Antibody replacements at a GCN5-like N-acetyltransferase interface

The surface this antibody Fv covers is a patch of loops, helices and strands on a GCN5-like N-acetyltransferase from Lactobacillales, with many acidic side chains and a few hydrophobic ones. All structures and outcomes here come from predictions of the interface, and none has been checked by experiment.

Target sequence: MRVHTGSETWQHAAALYIRLNVFVLERGIAIEDEFDDNDEPDRVYTVVYSDDGQPAATGRFQTIDDQTMRPGRIATLKAFRGQHLGAQVIVELETYGKAHGYTKSLIHSELTAQGFYERQGYHVVSDIYEEDGVPCVNVAKDL

Starting design: VH: QVQLVQSGAEVKKPGSSVKVSCKASGGSFSSYAMHWVRQAPGQGLEWIGRILPLFDITNYNQKFKGRATITADKSTSTAYMELSSLRSEDTAVYYCARVDGKSDTLLDYWGQGTLVTVSS VL: QIQLTQSPSSLSASVGDRVTITCSASSSVAEMYWYQQKPGKAPKAWIYYTNNLESGVPSRFSGSGSGTDYTLTISSLQPEDFATYYCQQKRRSRFTFGGGTKVEIK

This is the structural model for those sequences.
């Protein structure tokens, strides 16, 4: 597995390909709801590629303020699940954030993913809320 | 620097349509969403919808679905909002607006506004 | 389908007063955004992610809140702060504005 974090056109294509498959095709989220203002050309994504170059997992780098990063859109293609790639994506986004001066990470987590983020050292920092009928909770970590 | 310049004020009769333009300069047009927001005289802000020009994907406030059509012309860096079946309550200033490309949600760039008056 | 209710719809205050504006969401949300608008002008981005001030916003402004209830506070009102303030939420690329709160000179 190889990992890249950046904003190249081919990196955008790989990230959006994964999200199209996971969030739109598998989960049924409407295209107009999935792709948003945060998918502009300078947006940084982490993508994990298989050894033969297939995009396998991704995450999007966002920020709240000049000290707090907000990773989002974490997805792994079905064929590549069960290999800890989601955790690898989070570690790589955190490494990128630390290298760019961020000292905190905050994630809008679906409630069902809370345990995954807790295993990465995150802890709950909000009440439960809903986003499009899905229960969510915010989790945070000092970097 | 991004600038958004809108078409001029219009006076329309009930039942007609209006098409407001918004020309962007100073940045990449096709890669950023363009939002449309209106404000009736003495009233608050009301979101109409937006387009992602790169993907030609639109999203609308349900109130305007079926009456509003948002389009983009990448060759002229211009977005359009067309509102059909006009009524007097559609009298408003219509704004185009964008996020700055790094912001999560804020509309940092706004056009000057286009007054559309609907009267008989 | 989130609804945002601002209160009060208007208020009168004197220079130097502490002013608090509330925004209530119809269901719990993660954060809130705020705009300032002066008459005849387009709105300006003011506060993002509940409590972060946009560049150029004076430190007398602050934002707070969680769940359904959010506030914008001006600690000592200045003449340039007389404006209408709007809260805003985004949910899956769909934007919703509150009804606005007009701050007027007493």
């Amino acid at each position: 597995m190889r990992v890249h974090t950046g904003s190249e056109t081919w990196q955008h294509a790989a990230a959006l390909y994964i999200r199209l498959n996971v969030f739109v095709l598998e989960r049924g989220i409407a295209i107009e709801d999935e792709f948003d203002d945060n998918d502009e050309p300078d947006r940084v994504y982490t993508v994990v590629y298989s050894d033969d170059g297939q995009p396998a997992a991704t995450g999007r780098f966002q920020t709240i303020d000049d000290q707090t990063m907000r990773p989002g859109r974490i997805a792994t293609l079905k064929a590549f699940r069960g290999q800890h790639l989601g955790a690898q994506v989070i570690v790589e986004l955190e490494t990128y954030g630390k290298a760019h001066g961020y000292t905190k990470s905050l994630i809008h987590s679906e409630l069902t993913a809370q345990g995954f983020y807790e295993r990465q050292g995150y802890h709950v920092v909000s009440d439960i809320y809903e986003e499009d009928g899905v229960p969510c909770v915010n989790v945070a970590k000092d970097l | 620097q991004v600038q958004l310049v809108q078409s001029g004020a219009e006076v329309k009769k009930p039942g007609s349509s209006v098409k407001v333009s918004c020309k962007a300069s100073g940045g990449s047009f096709s890669s950023y969403a363009m939002h449309w927001v209106r404000q009736a005289p003495g009233q608050g802000l009301e979101w109409i919808g937006r387009i992602l020009p790169l993907f030609d994907i639109t999203n609308y406030n349900q109130k305007f679905k079926g009456r509003a059509t948002i389009t983009a012309d990448k060759s002229t860096s211009t977005a359009y909002m067309e509102l059909s079946s006009l009524r007097s309550e559609d009298t408003a200033v219509y704004y185009c607006a964008r996020v700055d490309g790094k912001s999560d949600t804020l509309l940092d760039y706004w056009g000057q506004g286009t007054l559309v008056t609907v009267s008989s | 389908q989130i609804q945002l209710t601002q209160s009060p719809s208007s208020l009168s205050a004197s220079v130097g007063d502490r002013v608090t504006i509330t925004c209530s969401a119809s269901s719990s949300v993660a954060e809130m955004y705020w705009y300032q608008q002066k008459p005849g002008k387009a709105p300006k981005a003011w506060i993002y992610y509940t409590n972060n001030l946009e560049s150029g916003v004076p430190s007398r402004f602050s934002g707070s809140g969680s769940g359904t209830d959010y506030t914008l506070t001006i600690s000592s009102l200045q003449p340039e702060d007389f404006a209408t303030y709007y809260c805003q939420q985004k949910r899956r690329s769909r934007f919703t504005f509150g009804g606005g709160t007009k701050v007027e000179i007493k």

Numbering is sequential along each chain and follows no antibody scheme. Binder residues are marked heavy-chain or light-chain, and unmarked residues belong to the target. Each step is compared with the baseline, the best design so far.

1. Q: How does heavy-chain D100Y + L106Q + D108N fare in CDR-H3? A: It is computed to be unfavorable, so the starting design remains the baseline. None of the original residues contacts the target consistently, and the variant cannot be placed reliably. They may support the loop's shape, but the contacts offer no explanation.

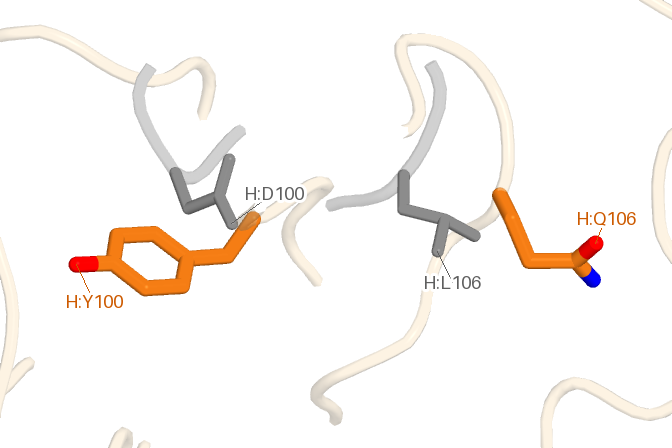
Heavy-chain D100Y + L106Q, with old side chains gray and new ones orange; target residues, blue in close-ups, are too distant to appear here. Only one of the repeated predictions is pictured each time, with dashes for its possible hydrogen bonds; some don't hold up in repeat predictions, and the text doesn't count them.

2. Q: What does light-chain R91Q do in CDR-L3? A: It is far superior by the score and becomes the baseline. Arginine hydrogen-bonds to the E130 backbone, whereas glutamine only grazes E130, E131 and D132. Heavy-chain D104 also loses its hydrogen bond to N38. The contacts do not explain the gain, though a smaller side chain may fit more easily.

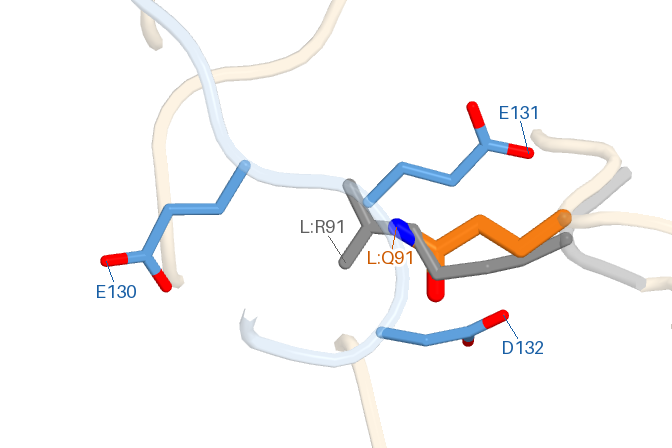
Light-chain R91Q beside target E130, E131 and D132.

3. Q: What follows from heavy-chain Y32K + light-chain Y48W + light-chain N52K? A: The result is about level, and the baseline stays. In CDR-H1, lysine trades packing on E40 for a salt bridge but sits near the like-charged R43. The CDR-L2 lysine pairs with D65, while the framework tryptophan just brushes I64. Lost hydrogen bonds, from heavy-chain H35 to D37 and heavy-chain R50 to the F35 backbone, may offset the new pairs.

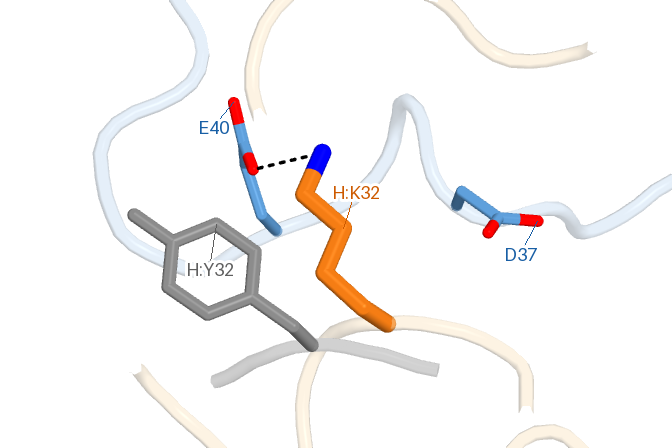
Heavy-chain Y32K with target D37 and E40.

4. Q: How does light-chain A30G in CDR-L1 compare? A: It is computed to be roughly neutral and is not kept. Removing the methyl group loosens packing on Y129, while light-chain Q91 and R92 gain contacts with target E131, perhaps in compensation.

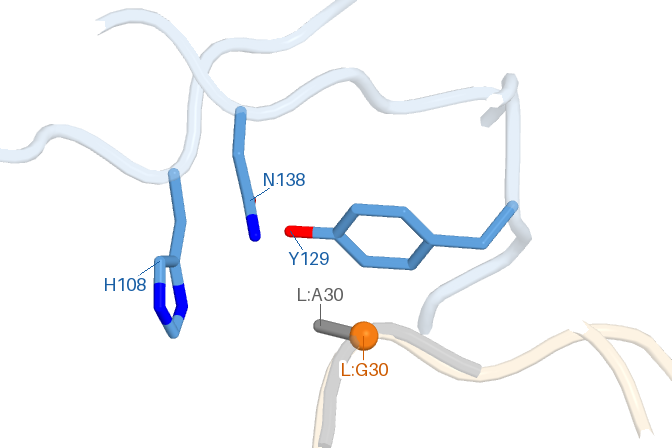
Light-chain A30G near target H108, Y129 and N138.

5. Q: What happens with heavy-chain Y32R? A: The variant is inferior by the score and is dropped. A salt bridge to E40 replaces the ring's packing on that residue. As with lysine in step 3, pairing the charges brings no evident advantage over tyrosine.

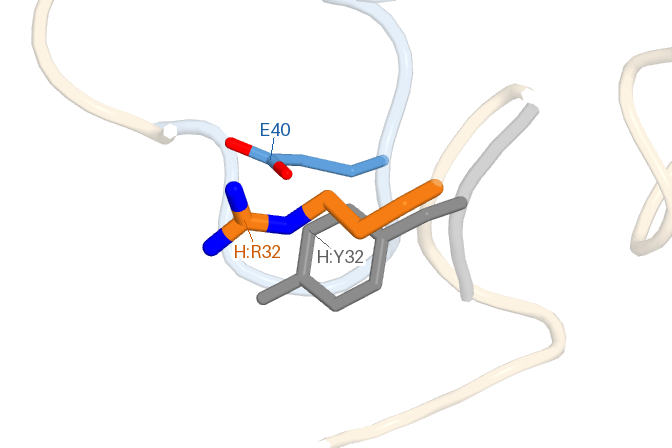
Heavy-chain Y32R beside target E40.

6. Q: What is the effect of heavy-chain I57L in CDR-H2? A: This replacement is computed to be favorable and is carried forward. Leucine still rests against I31 and E32 and also reaches F35, while heavy-chain D104 regains its hydrogen bond to N38. Branching farther from the backbone probably suits this partly hydrophobic spot.

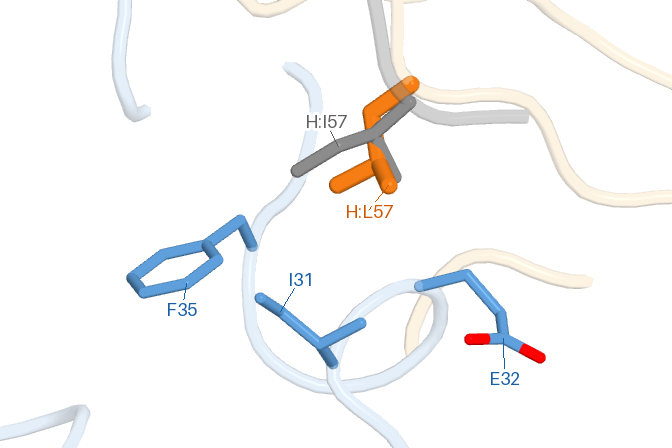
Heavy-chain I57L with target I31, E32 and F35.

7. Q: How does heavy-chain T58Q + light-chain V29Y + light-chain Y49L fare? A: By the score it is far inferior, so the baseline holds. The glutamine, like threonine, hardly reaches E32, the new tyrosine lies against E131, and the CDR-L2 leucine retains contact with I64. Elsewhere, heavy-chain L57 loses its packing on E32, and heavy-chain D104 releases N38. No single replacement can be blamed from this step.

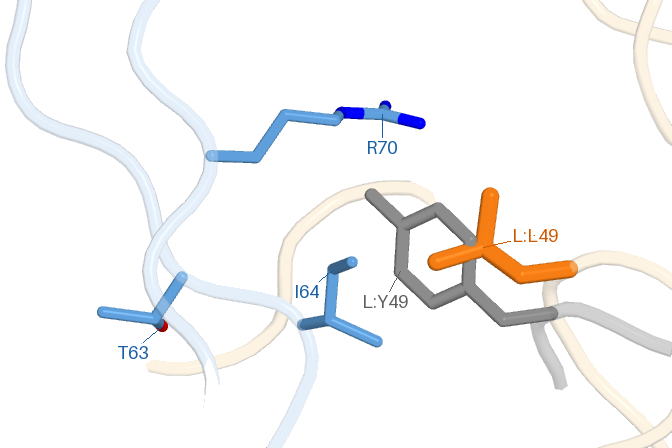
Light-chain Y49L with target T63, I64 and R70.

8. Q: What comes of heavy-chain L57I + heavy-chain G101P + light-chain V29I? A: The score is essentially unchanged, and the set is not adopted. Reverting to isoleucine gives up F35. The proline only skims E40 and R43, as the light-chain isoleucine does Y129 and E130. Added packing by heavy-chain Y32 on E40 and light-chain Q91 on E131 may balance the loss.

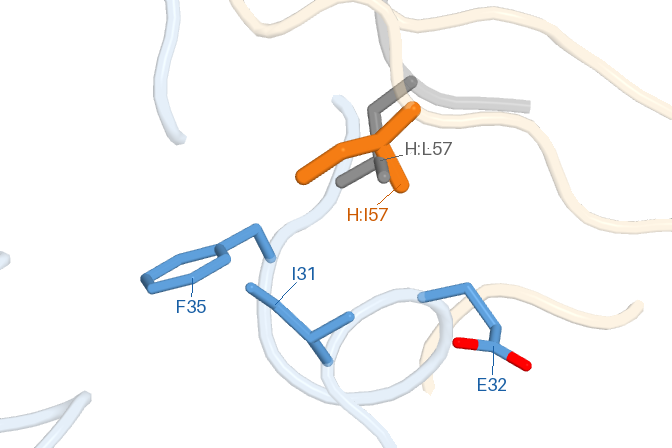
Heavy-chain L57I with target I31, E32 and F35.

9. Q: What does heavy-chain R50K do in CDR-H2? A: It is computed to be strongly unfavorable, and arginine stays. Arginine hydrogen-bonds to the E32 backbone, whereas lysine merely approaches D37. Heavy-chain H35 also loses its bond to D37, and heavy-chain L52 its packing on F35 and D36. Charge alone seems insufficient without arginine's reach and multiple hydrogen-bond donors.

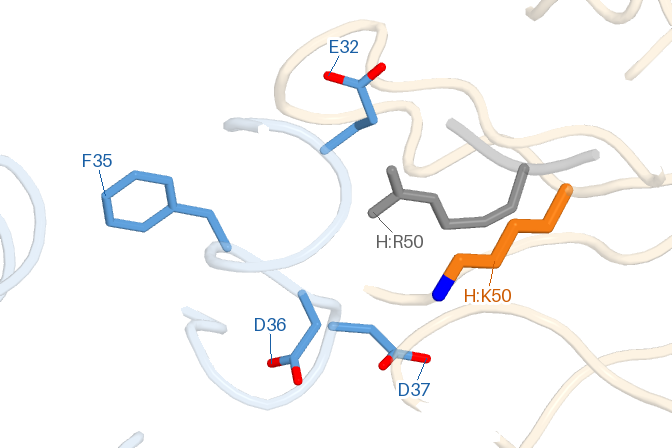
Heavy-chain R50K near target E32, F35, D36 and D37.

10. Q: How does heavy-chain L54H + heavy-chain S103P + light-chain R92Y compare? A: It is superior by the score, and all three enter the baseline. Histidine sits against P41 as leucine does, and neither serine nor proline makes a lasting target contact. Tyrosine preserves packing on D33 and D132 and adds backbone-involving hydrogen bonds with D132. These could explain the gain, but the tyrosine is not tested alone.

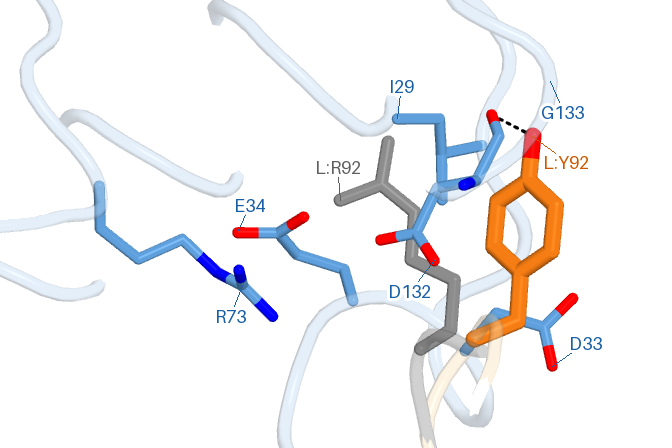
Light-chain R92Y among target residues including D33, D132 and G133.

11. Q: What is the effect of light-chain Y49L alone? A: The change is computed to be highly unfavorable and is discarded. In this baseline, tyrosine lies against I64 and H108 and hydrogen-bonds to H108, but leucine retains only I64. The salt bridge from light-chain K90 to D36 also disappears. Leucine probably lacks the length and polar tip this site needs.

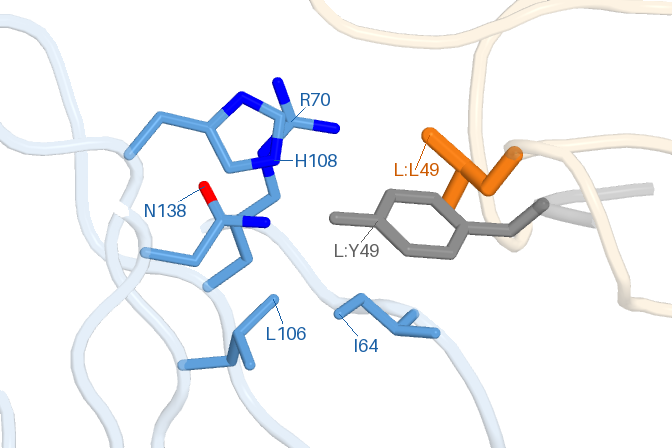
Light-chain Y49L with target I64, R70, L106, H108 and N138.

12. Q: What happens with light-chain Y49Q? A: It is far inferior by the score, so tyrosine remains. Glutamine also keeps I64 and loses H108, and light-chain S28 loses its hydrogen bonds to I128 and E130. Polarity apparently cannot substitute for a rigid ring that positions a hydroxyl.

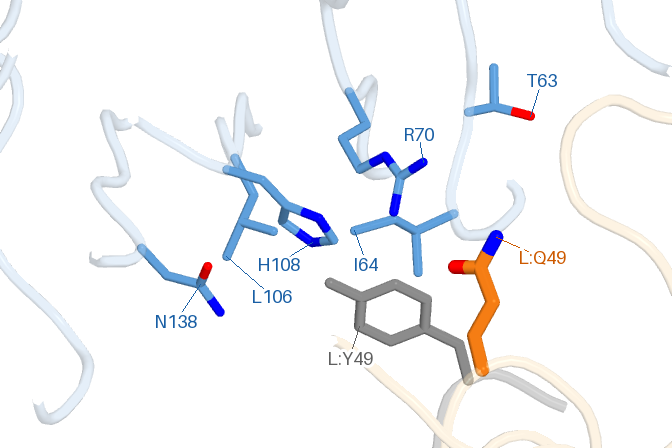
Light-chain Y49Q among target residues including I64, R70 and H108.

13. Q: How does heavy-chain R50L fare? A: The replacement is computed to be very unfavorable and is not kept. Arginine here bonds to the E32 and F35 backbones and forms a salt bridge with D37. Leucine's side chain can do neither, and the antibody is modelled in a different pose, with leucine against I128. This suggests that arginine anchors the baseline orientation.

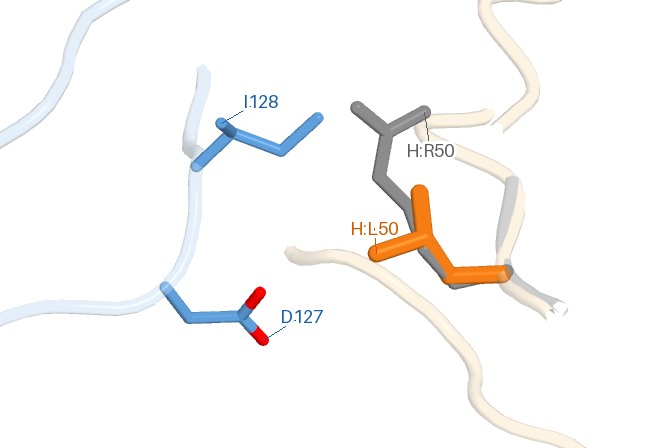
Heavy-chain R50L near target D127 and I128, with the old binder laid onto the new pose.

14. Q: What does light-chain S28Y do in CDR-L1? A: It is inferior by the score, leaving the baseline in place. Both residues contact Y129, but only serine makes hydrogen bonds with the I128 and E130 backbones. Packing by light-chain A30 on Y129 and light-chain Y49 on H108 is also lost. The bulky ring may prevent the loop's close approach.

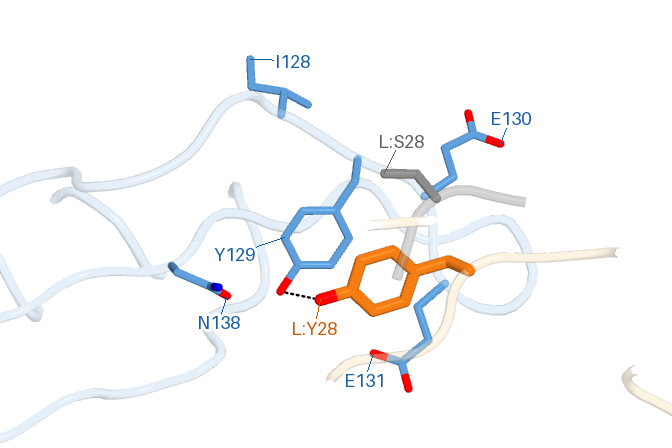
Light-chain S28Y with target I128, Y129, E130, E131 and N138.

15. Q: What follows from heavy-chain D104K + light-chain S27E + light-chain S93G? A: The combination is computed to be unfavorable and is set aside. Lysine forfeits aspartate's packing on N38, glutamate puts negative charge near E130 where serine is neutral, and glycine removes a contact with D36. Any of these could contribute.

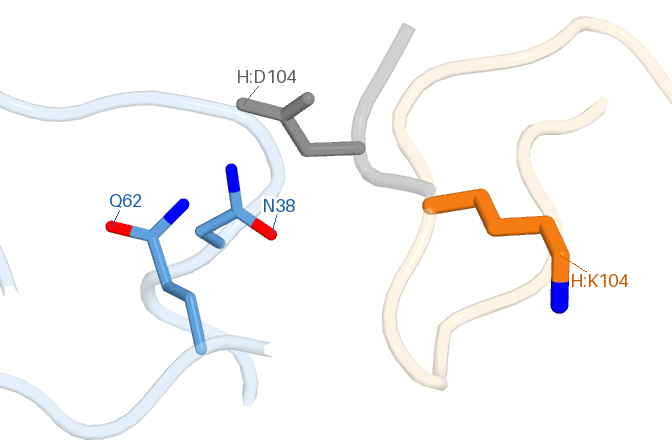
Heavy-chain D104K near target N38 and Q62.

16. Q: How does heavy-chain R50V + heavy-chain F55H + light-chain Y92K compare? A: It is far inferior by the score, and the baseline stands. The original arginine engages E32, F35 and D37, the phenylalanine L16 and D39, and the tyrosine D33 and D132. The variant has no dependable pose, so its contacts are unknown. Steps 9 and 13 suggest that losing arginine could suffice, leaving the other replacements unresolved.

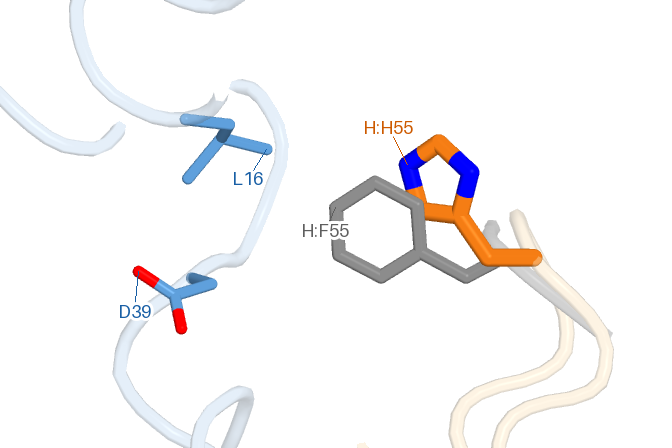
Heavy-chain F55H near target L16 and D39, with the variant laid onto the earlier design's pose.

The best design overall is the baseline from step 10, carrying heavy-chain L54H + I57L + S103P and light-chain R91Q + R92Y. It is far superior to the start by the score, and its interface is predicted with confidence.

Final design: VH: QVQLVQSGAEVKKPGSSVKVSCKASGGSFSSYAMHWVRQAPGQGLEWIGRILPHFDLTNYNQKFKGRATITADKSTSTAYMELSSLRSEDTAVYYCARVDGKPDTLLDYWGQGTLVTVSS VL: QIQLTQSPSSLSASVGDRVTITCSASSSVAEMYWYQQKPGKAPKAWIYYTNNLESGVPSRFSGSGSGTDYTLTISSLQPEDFATYYCQQKQYSRFTFGGGTKVEIK

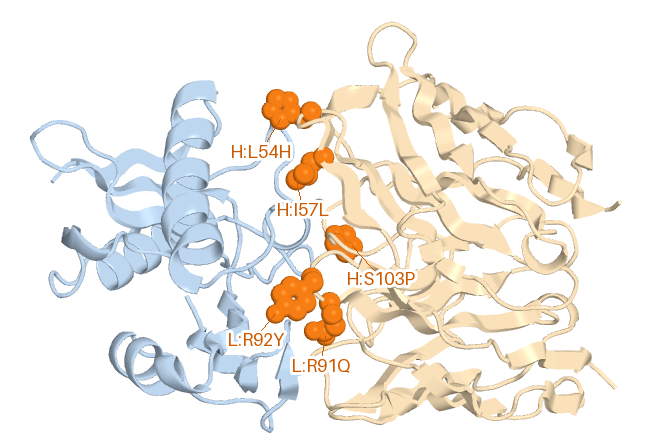
The whole final complex, with the target pale blue, the binder pale orange and side chains that differ from the start as orange spheres.

Against this target, the predictions most clearly favor arginine at heavy-chain 50, bonding to D37 and the E32 and F35 backbones, and tyrosine at light-chain 49, spanning I64 and H108. They strongly prefer glutamine to arginine at light-chain 91. They also favor leucine at heavy-chain 57 against I31 and F35, a small serine at light-chain 28 beside the backbone from I128 to E130, and tyrosine over arginine at heavy-chain 32. Tyrosine at light-chain 92 appears to suit D132, though its support comes only from combined replacements.

The predictions argue against replacing heavy-chain R50, even with lysine, removing the light-chain Y49 ring, or adding bulk at light-chain 28. They give no support to adding positive charge simply because the surface is acidic: close fit and well-placed hydrogen bonds appear to matter more.